# Reading a minibinder's interface with a bacterial amidase

The starting design is a 64-residue helical minibinder, modelled with its first helix lying across a loop-rich surface of a bacterial N-acetylmuramoyl-L-alanine amidase.

Target sequence: MTLRIENHKLVGDQVSHRDTPNRGGAMTPSYLVLHYTAGRSLESSVESLCTRKPQGNASAHLVLGRDGRIVQLAPFNIVTWHAGVSQWAGLVGLNSHSIGIEMDNAGLLKRVGSQYQAWFGKAYPEDEVLMAAHRNGGPVSPWHTYSEVQIERAIELADLLVEHYGLKDVLGHEDIAPGRKSDPGPAFPLAALKSRVLGREDDSPPRYVVTASSLNIRKGPDASFEPVAAALRKGTEVFLLEARDRWSLVEVVSNAEVEGWVSNSFIAAVAAPRAAHASPPEATAGEKASGRSARSAAREPAEKKARRAKKHRPAKNA

Starting design: MRKIKSKKEEELFLDLHHLNFPFSEIHEILSYGEEYFDNNDISKYKLTKEKIEAIKKLLKSLKE

Predicted starting complex, target first:
């Protein structure tokens, strides 16, 4: 059954409703913000987001399970408390301007012996783990993956909400509270979702910078492999194409002909430019129009340029 | 990563995540206990005095 919106409530397959007391007044949403729950399950997160607590109340509009179930906690025109202290495009406090979706996902994991564990101690199998650095900075780390069903559901939800409300952008919590929040994290294909839903071409691989004065770039993922080019100098920017436990495949930003493996110890993520180009002062200039022409301007069929990413595979270590 | 020792501790971790604390800081809070709030600047979270006291009460109860 196709998802639809009736009177600010979601209707469709696997959709249920549970009102949260953690809500504010009426609002008109301009943005969609995506989160991971950092929790064990859909059910535990719904319970938490529907409970008042003396230490602080939190909520969202939707919670999305790994099997595609959706629980709506508040109508989309009602403020929920998902964004916290935040800013984007001259706005401060995104709760009053956005719809929040919490996706059931454990978030950042840690290697414990031979396992990858969430903060609450549950181990996840390796096929539910992505090794990546966050685009806002930090080391290559293990992240809990989103299920295929969950990702497709999130895209379906984003498409519906953007169209219905004329939303200006789809953001991660990591975009509106950078340096503090990491959700939805590198395991969620946010750039691809934005491209599909908004027609944006912001899906370049994450940027890293070389931190050693001289860093070998090699034909394969360990020190026994020969260099592919002259050693990279400190400050060289590279795109991260594939991360493994100790080594990553990179491509030099200024020279795409230079592609190879480097030690993870000597690269650091370059913080994504946050809304730094969007000044916090309320220059309300230009934001008031709900001109959705860019969104409805025919989303061109998928660009093949994103498929260049596959050539980033380390095609031949032998 | 610090092992979570009880259901109360797990619930507090999740509450702090929802209040916009990063994982690394939450682990520090759980390790240091209520003293964390005396020795660190948390004004950026804009928590009321009442919420801070509620968190401290929960942290104190975890040590019992």
């Amino acid at each position: 059954m196709t998802l639809r919106i009736e009177n600010h409530k979601l209707v469709g397959d696997q959709v249920s409703h549970r009102d949260t007391p953690n809500r504010g007044g009426a609002m008109t949403p301009s943005y969609l913000v995506l989160h991971y729950t950092a929790g064990r399950s859909l059910e535990s997160s719904v319970e938490s987001l529907c409970t008042r607590k003396p230490q602080g109340n939190a909520s969202a509009h939707l919670v999305l399970g790994r099997d595609g179930r959706i629980v709506q906690l508040a109508p989309f025109n009602i403020v929920t408390w998902h964004a916290g202290v935040s800013q984007w495009a001259g706005l401060v406090g995104l709760n009053s301007h956005s719809i929040g979706i919490e996706m059931d996902n454990a978030g950042l994991l840690k290697r414990v012996g031979s396992q990858y564990q969430a903060w609450f101690g549950k181990a996840y199998p390796e096929d539910e783990v992505l090794m990546a650095a966050h685009r806002n900075g930090g080391p290559v780390s293990p992240w809990h993956t989103y299920s295929e069903v969950q990702i497709e559901r999130a895209i379906e939800l984003a498409d519906l909400l953007v169209e219905h409300y004329g939303l200006k952008d789809v953001l991660g919590h990591e975009d509106i509270a950078p340096g503090r929040k990491s959700d939805p994290g590198p395991a969620f294909p946010l750039a691809a979702l934005k491209s599909r839903v908004l027609g944006r071409e912001d899906d370049s691989p994450p940027r890293y910078v070389v931190t050693a004065s001289s860093l070998n770039i090699r034909k394969g993922p360990d020190a026994s492999f020969e260099p592919v080019a002259a050693a990279l100098r400190k400050g060289t920017e590279v795109f991260l194409l594939e991360a493994r436990d100790r080594w990553s495949l990179v491509e030099v930003v200024s020279n795409a002909e230079v592609e190879g493996w480097v030690s993870n110890s000597f690269i650091a993520a370059v913080a994504a430019p946050r809304a730094a180009h969007a000044s916090p002062p309320e220059a309300t200039a230009g934001e008031k129009a709900s001109g959705r022409s860019a969104r409805s301007a025919a989303r061109e069929p998928a660009e093949k340029k994103a498929r260049r990413a596959k050539k980033h595979r380390p095609a031949k270590n032998a | 990563m610090r092992k979570i020792k009880s259901k109360k501790e797990e619930e507090l971790f999740l509450d702090l995540h929802h209040l916009n604390f990063p994982f690394s800081e939450i682990h520090e809070i759980l390790s240091y206990g209520e003293e964390y709030f005396d020795n660190n600047d948390i004004s950026k979270y804009k928590l009321t005095k009442e919420k801070i006291e509620a968190i401290k009460k929960l942290l104190k109860s975890l040590k019992e």

The binder's helix 1 runs from the target's Trp119 toward Tyr36 and Lys181. Helix 2 adds a phenylalanine beside that tryptophan, helix 4 rests on the target's Pro54 to Gly56, and binder loops reach the target's Val85 and Arg180.

Every structure here, and every gain, loss or tie in affinity, is a computed estimate rather than a measurement. Each step alters the parent sequence, meaning the best design so far.

## Helices 2 and 4 and the loops

What does glutamine in place of the binder's Ala54, in helix 4, do? The variant is predicted to bind much more weakly. Alanine sits against the target's Pro54 and Gln55, whereas the glutamine version cannot be placed reliably on the target. There may be little room here for a longer side chain.

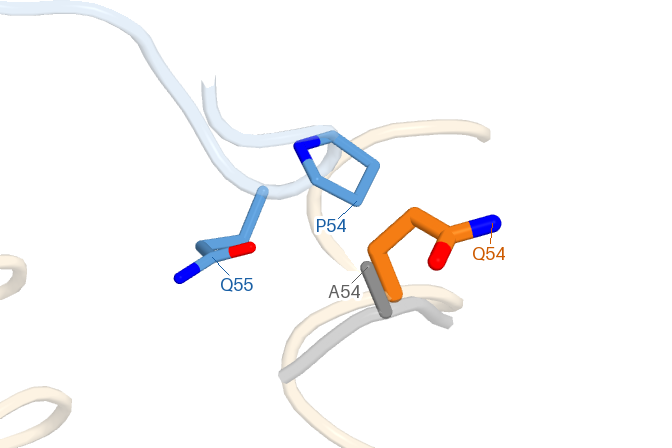
Glutamine in place of Ala54 near the target's Pro54 and Gln55, with the old side chain gray, the new one orange and target residues blue. These views use one predicted model apiece and draw its polar contacts as dashes; the discussion ignores those that don't recur across predictions.

How does tryptophan fare in place of Asn20, in the loop after helix 1? Predicted affinity is far lower. The asparagine hydrogen-bonds to the target's His173 and Ala83 backbone and lies against Lys181. With tryptophan the binding mode becomes uncertain, perhaps because the bulky ring overfills this spot.

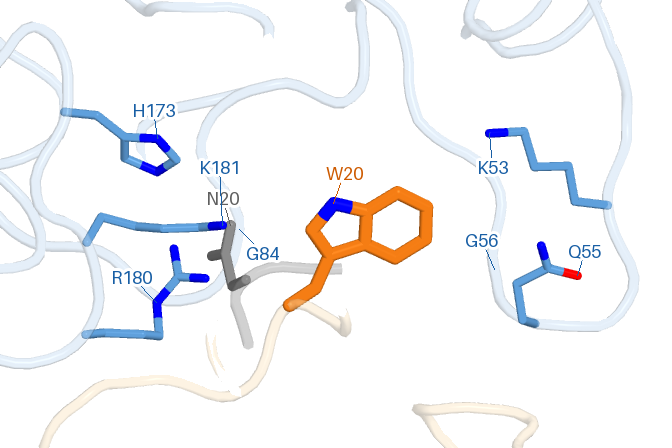
Tryptophan in place of Asn20, with the target's His173, Arg180 and Lys181.

And leucine in place of the binder's loop residue Lys44? This substitution is predicted to strengthen binding, and it enters the parent sequence. Lysine only grazes the target's Val85, while leucine settles against Arg180, although the binder's Leu19 loses touch with the target's Gly56. An uncharged side chain may be an easier neighbour for arginine, but that is only an inference.

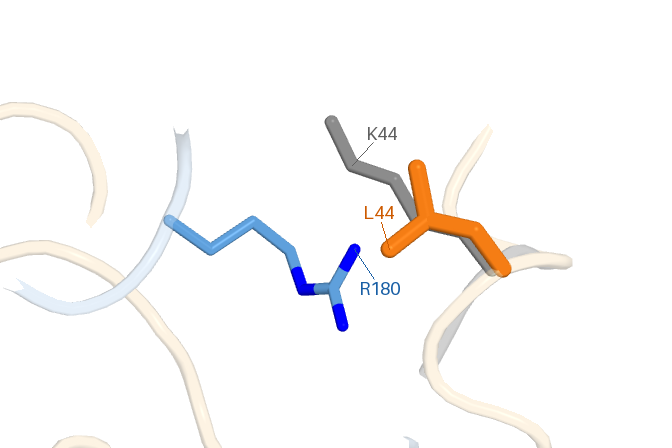
Leucine in place of Lys44, beside the target's Arg180.

What follows from valine in place of Phe23, in helix 2? Predicted affinity decreases sharply, and no dependable arrangement of the complex emerges. The phenylalanine ring spans the target's Ala38, Leu108 and Trp119. Valine is also hydrophobic, but probably too short to cover that patch.

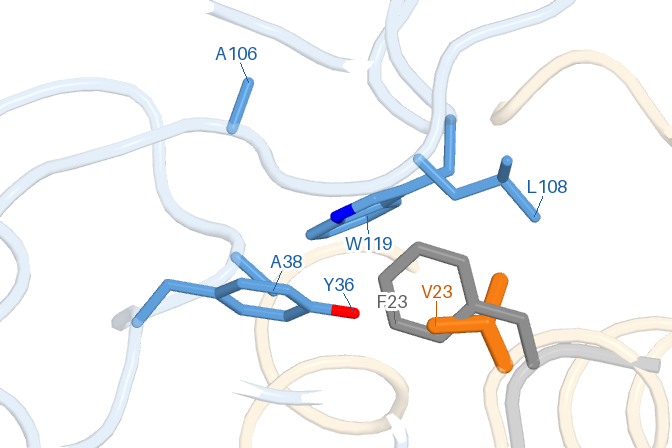
Valine in place of Phe23, with the target's Ala38, Leu108 and Trp119.

## In and around helix 1

What about phenylalanine in place of Leu14, in helix 1? The design is predicted to bind more tightly and becomes the parent sequence. Leucine touches the target's Ala38 and Trp119; phenylalanine keeps Trp119 and trades Ala38 for Gly39, Ser45 and Ser48. The binder's His18 also gains packing and a hydrogen bond at the target's Thr37, and its Leu19 returns to Gly56. The broad ring seems to fill a space lined by small residues and to seat the helix better.

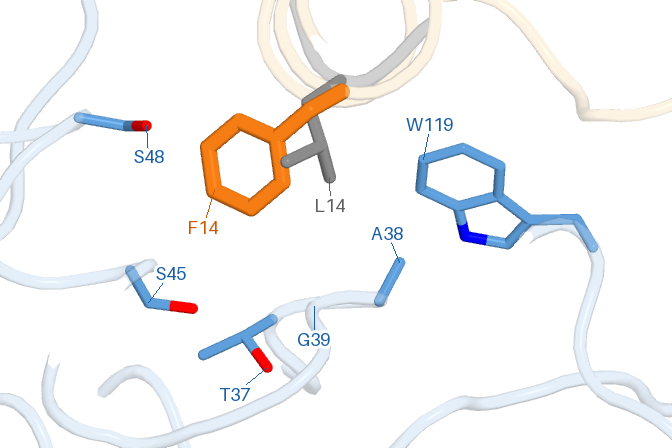
Phenylalanine in place of Leu14, among the target's Gly39, Ser45, Ser48 and Trp119.

How does the binder respond to phenylalanine in place of Ile4 and isoleucine in place of Tyr45, both in loops, plus lysine in place of Glu50 in helix 4? Together they are predicted to weaken binding greatly. Phe4 adds the target's Phe120 to the existing Trp119 contact, Ile45 still meets Arg180, and Lys50 loses a faint touch on Pro54. The binder shifts, forming salt bridges from its Glu11 and Glu25 to the target's Lys53 and Arg180. These contacts do not explain the loss, and no single substitution can be blamed.

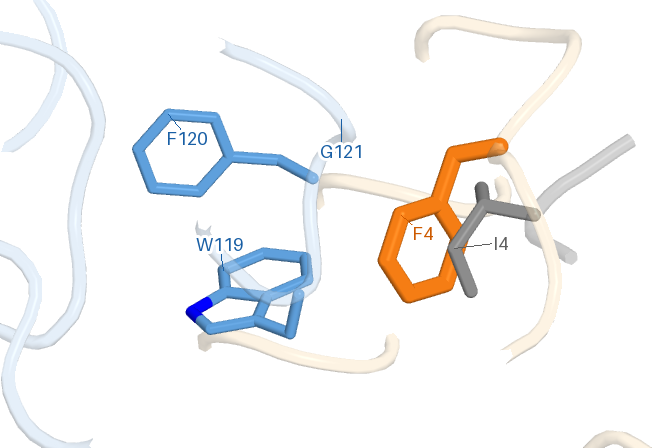
Phenylalanine in place of Ile4, near the target's Trp119 and Phe120.

What happens with tyrosine in place of His18, in helix 1? Predicted affinity is much lower. Like histidine, tyrosine hydrogen-bonds to the target's Thr37 backbone and touches Leu49 and Ala58, and it adds a hydrogen bond to Glu102. However, packing against Thr37 disappears, as does the contact between the binder's Leu19 and the target's Gly56. The larger ring may sit awkwardly, though the contacts alone hardly account for so large a drop.

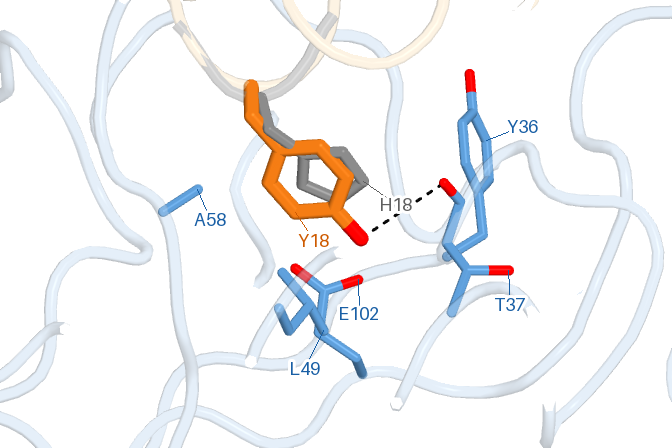
Tyrosine in place of His18, with the target's Thr37, Leu49, Ala58 and Glu102.

What is the effect of asparagine in place of Phe21, in the following loop? The variant is expected to bind far more weakly, and its position on the target is doubtful. Phe21 reaches the target's Lys181 through a hydrogen bond from its own backbone, which asparagine could also make. The ring may instead support the binder's loop shape.

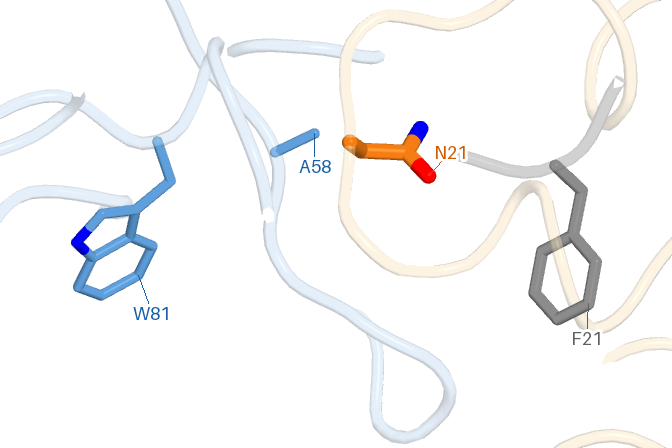
Asparagine in place of Phe21, overlaid on the parent's pose near the target's Ala58 and Trp81.

Now consider asparagine in place of Glu10, early in helix 1: what changes? Predicted affinity decreases steeply. Both side chains lie against the target's Trp119 and Phe120, but only glutamate forms a salt bridge with Arg40. The binder's Met1 and Ile4 also lose their target contacts, while its Phe14 picks up the target's Leu49. The charge pair plausibly anchors this end of the binder.

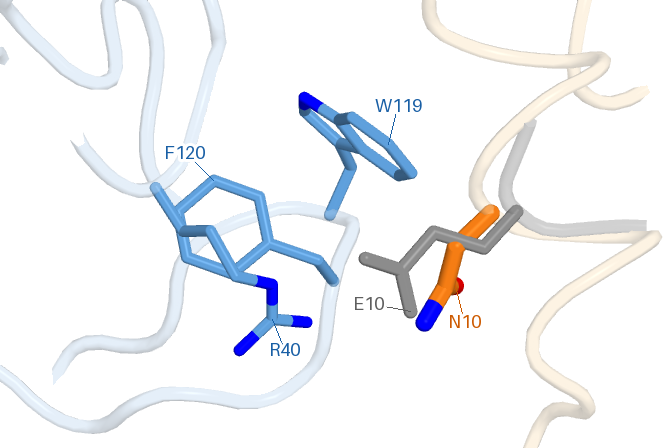
Asparagine in place of Glu10, with the target's Arg40, Trp119 and Phe120.

## Around the target's Lys181, Arg180 and Gln55

What comes of tryptophan in place of His17 in helix 1, glycine in place of Asn20 in the next loop, and asparagine in place of Lys51 in helix 4? Predicted affinity increases, and all three join the parent sequence. Trp17 gives up histidine's side-chain hydrogen bond to the target's Lys181 but packs against Lys181 and Asp183, keeping the other links to Tyr36, Ala38 and Lys181. Gly20 sheds asparagine's hydrogen bonds and only brushes the target's Arg180 and Lys181. Asn51 stays on the target's Gln55, leaves Gly56 and hydrogen-bonds to the Pro54 backbone. Some contacts fade elsewhere, including the binder's Phe21 hydrogen bond. Glycine may make room for the tryptophan, but the credit belongs to the set.

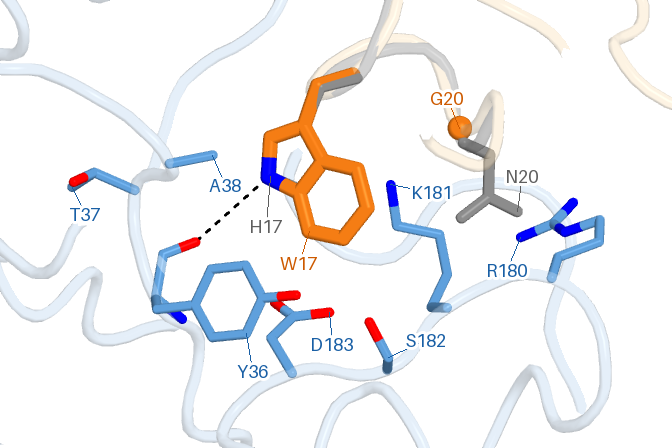
Tryptophan in place of His17 and glycine in place of Asn20, near the target's Tyr36, Lys181 and Asp183.

What of lysine in place of Leu44 and histidine in place of Lys46, both in a loop, with valine in place of Ile55 in helix 4? Predicted affinity is essentially unchanged, so the parent sequence stays. Lys44 leaves the target's Arg180 and skims Val85, while His46 and Val55 keep their predecessors' contacts with Val85 and Gln55. Leucine's earlier advantage may depend on context, or the other substitutions may offset its removal.

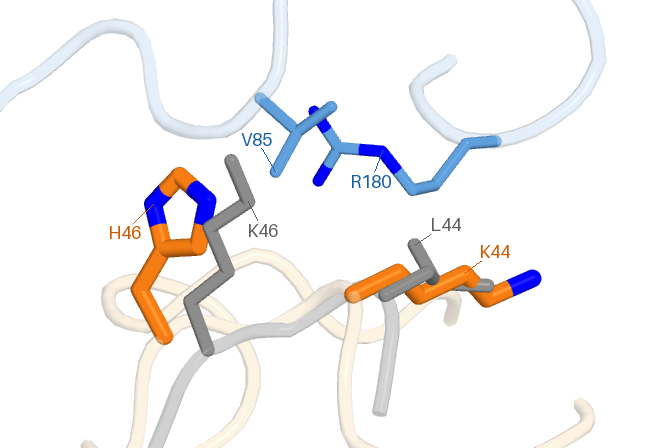
Lysine in place of Leu44 and histidine in place of Lys46, with the target's Val85 and Arg180.

Where do methionine in place of Phe13 in helix 1, isoleucine in place of loop residue Leu47, and phenylalanine in place of Leu58 in helix 4 lead? The combination is predicted to weaken binding markedly. Met13 still touches the target's Trp119, Ile47 closes on Gln55, and Phe58 has no lasting target contact. The binder's Ile4 and Leu19 gain contacts, but its Leu44 and Lys46 lose theirs, and Asn51 loses its hydrogen bond. That side of the binder may have loosened, though the responsible substitution is unknown.

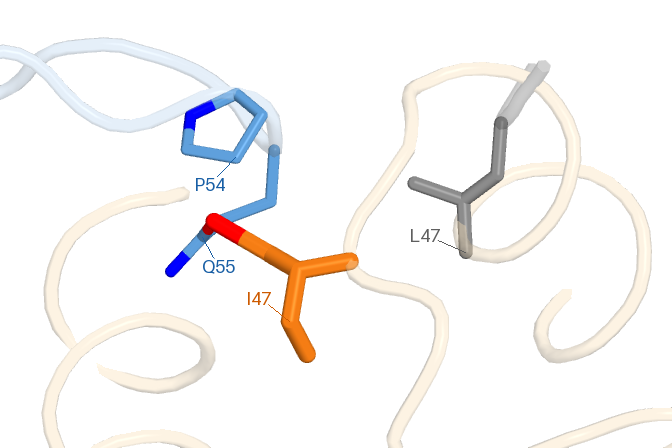
Isoleucine in place of Leu47 near the target's Pro54 and Gln55, with the earlier binder overlaid on the new pose.

How about glutamine in place of Leu19 in helix 1, leucine in place of Phe23 in helix 2, and phenylalanine in place of Ala54 in helix 4? Predicted affinity is far lower, with no trustworthy docking. The original residues touch the target's Gly56, the Ala38–Leu108–Trp119 patch and Pro54, respectively. Removing the ring at 23 and enlarging 54 both echo earlier losses, but their effects cannot be separated here.

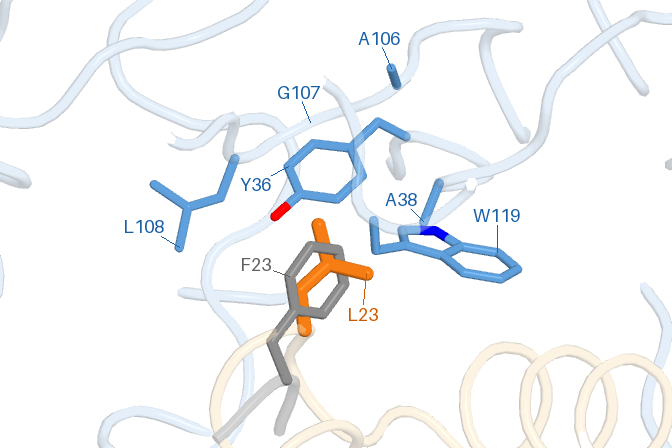
Leucine in place of Phe23, overlaid on the parent's pose beside the target's Ala38, Leu108 and Trp119.

## The target's charged side chains

What results from glutamate in place of Asp15 and alanine in place of Leu19, both in helix 1, with arginine in place of loop residue Leu44? This design is predicted to bind much more weakly, and its placement is unresolved. Asp15 forms a salt bridge with the target's Lys53 and a hydrogen bond with Gln55, which longer glutamate might misalign. Alanine may fall short of the target's Gly56, and arginine could repel its Arg180. Any of these could contribute.

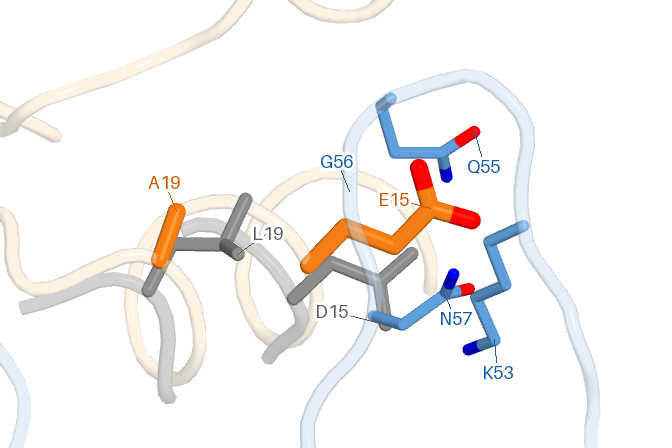
Glutamate in place of Asp15 and alanine in place of Leu19, overlaid on the parent's pose near the target's Lys53, Gln55 and Gly56.

What does aspartate in place of His18 bring to helix 1? It is predicted to weaken binding severely. In this parent sequence, histidine hydrogen-bonds to the target's Glu102 and Thr37 backbone and packs against Thr37 and Leu49. Aspartate loses these, touches Ala58 and puts a negative charge near Glu102. The binder's Trp17 also loses its hydrogen bond to the target's Tyr36. Repulsion is a likely cause; together with the tyrosine step, this suggests that both size and charge matter.

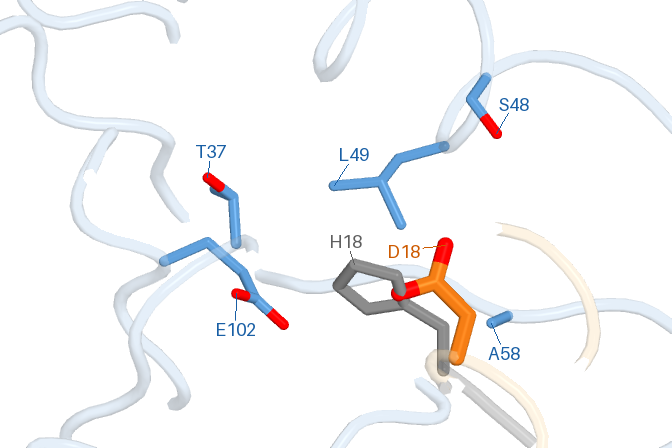
Aspartate in place of His18, with the target's Thr37, Leu49, Ala58 and Glu102.

How do phenylalanine in place of the terminal Met1, lysine in place of Glu10 and leucine in place of Phe13, the latter two in helix 1, play out? Predicted affinity decreases greatly, and the complex has no convincing arrangement. In the parent sequence, Met1 touches the target's Lys110, Phe13 rests on Trp119, and Glu10 pairs with Arg40. Reversing that charge is a natural suspect given the asparagine step, but it is not tested alone.

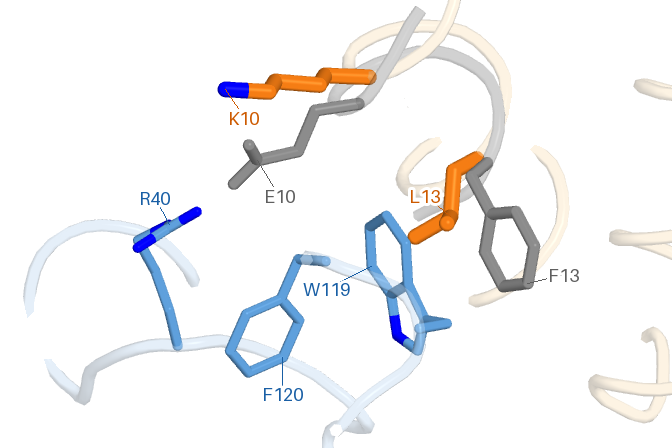
Lysine in place of Glu10 and leucine in place of Phe13, overlaid on the parent's pose near the target's Arg40, Trp119 and Phe120.

What difference does isoleucine in place of the binder's loop residue Leu44 make? Predicted affinity holds about level, and leucine is retained. Isoleucine only skirts the target's Val85 and Arg180, so close packing on that arginine appears dispensable.

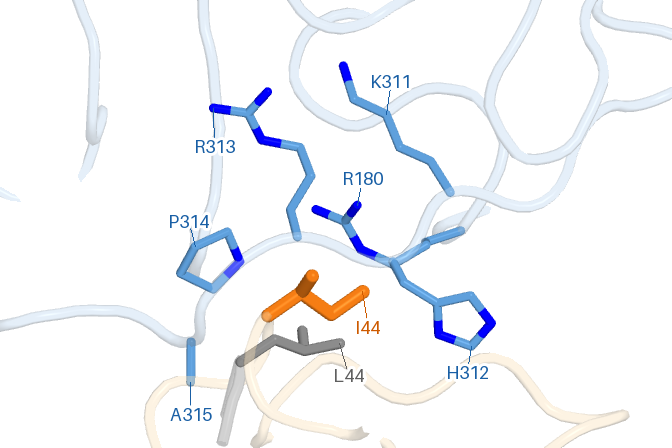
Isoleucine in place of Leu44, near the target's Arg180.

## The interface as a whole

The best design carries Phe14, Trp17, Gly20, Leu44 and Asn51. It is predicted to bind far more tightly than the starting design, with a confidently modelled interface.

Final design: MRKIKSKKEEELFFDLWHLGFPFSEIHEILSYGEEYFDNNDISLYKLTKENIEAIKKLLKSLKE

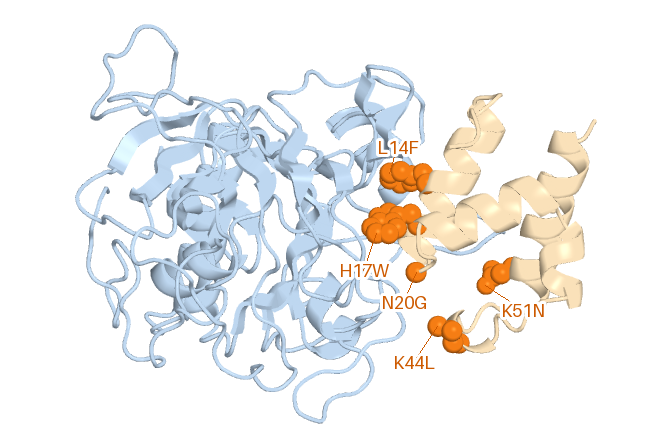
The final complex, with the target pale blue, the binder pale orange and side chains that differ from the start as orange spheres.

The predictions favor an interface carried by helix 1 and the start of helix 2. On the binder, they favor phenylalanine at 14 and 23, flanking the target's Trp119, and histidine at 18, beside the target's Thr37 and Glu102. Glutamate at 10 should face the target's Arg40. Asp15, paired with the target's Lys53, is worth keeping, though it was never changed alone. Tryptophan at 17, glycine at 20 and asparagine at 51 are favored as a group, while position 44 accepts leucine or isoleucine.

The same predictions argue against enlarging the binder's Ala54, putting a bulky ring at 20, giving up the rings at 21 and 23, removing the negative charge at 10, or placing tyrosine or aspartate at 18.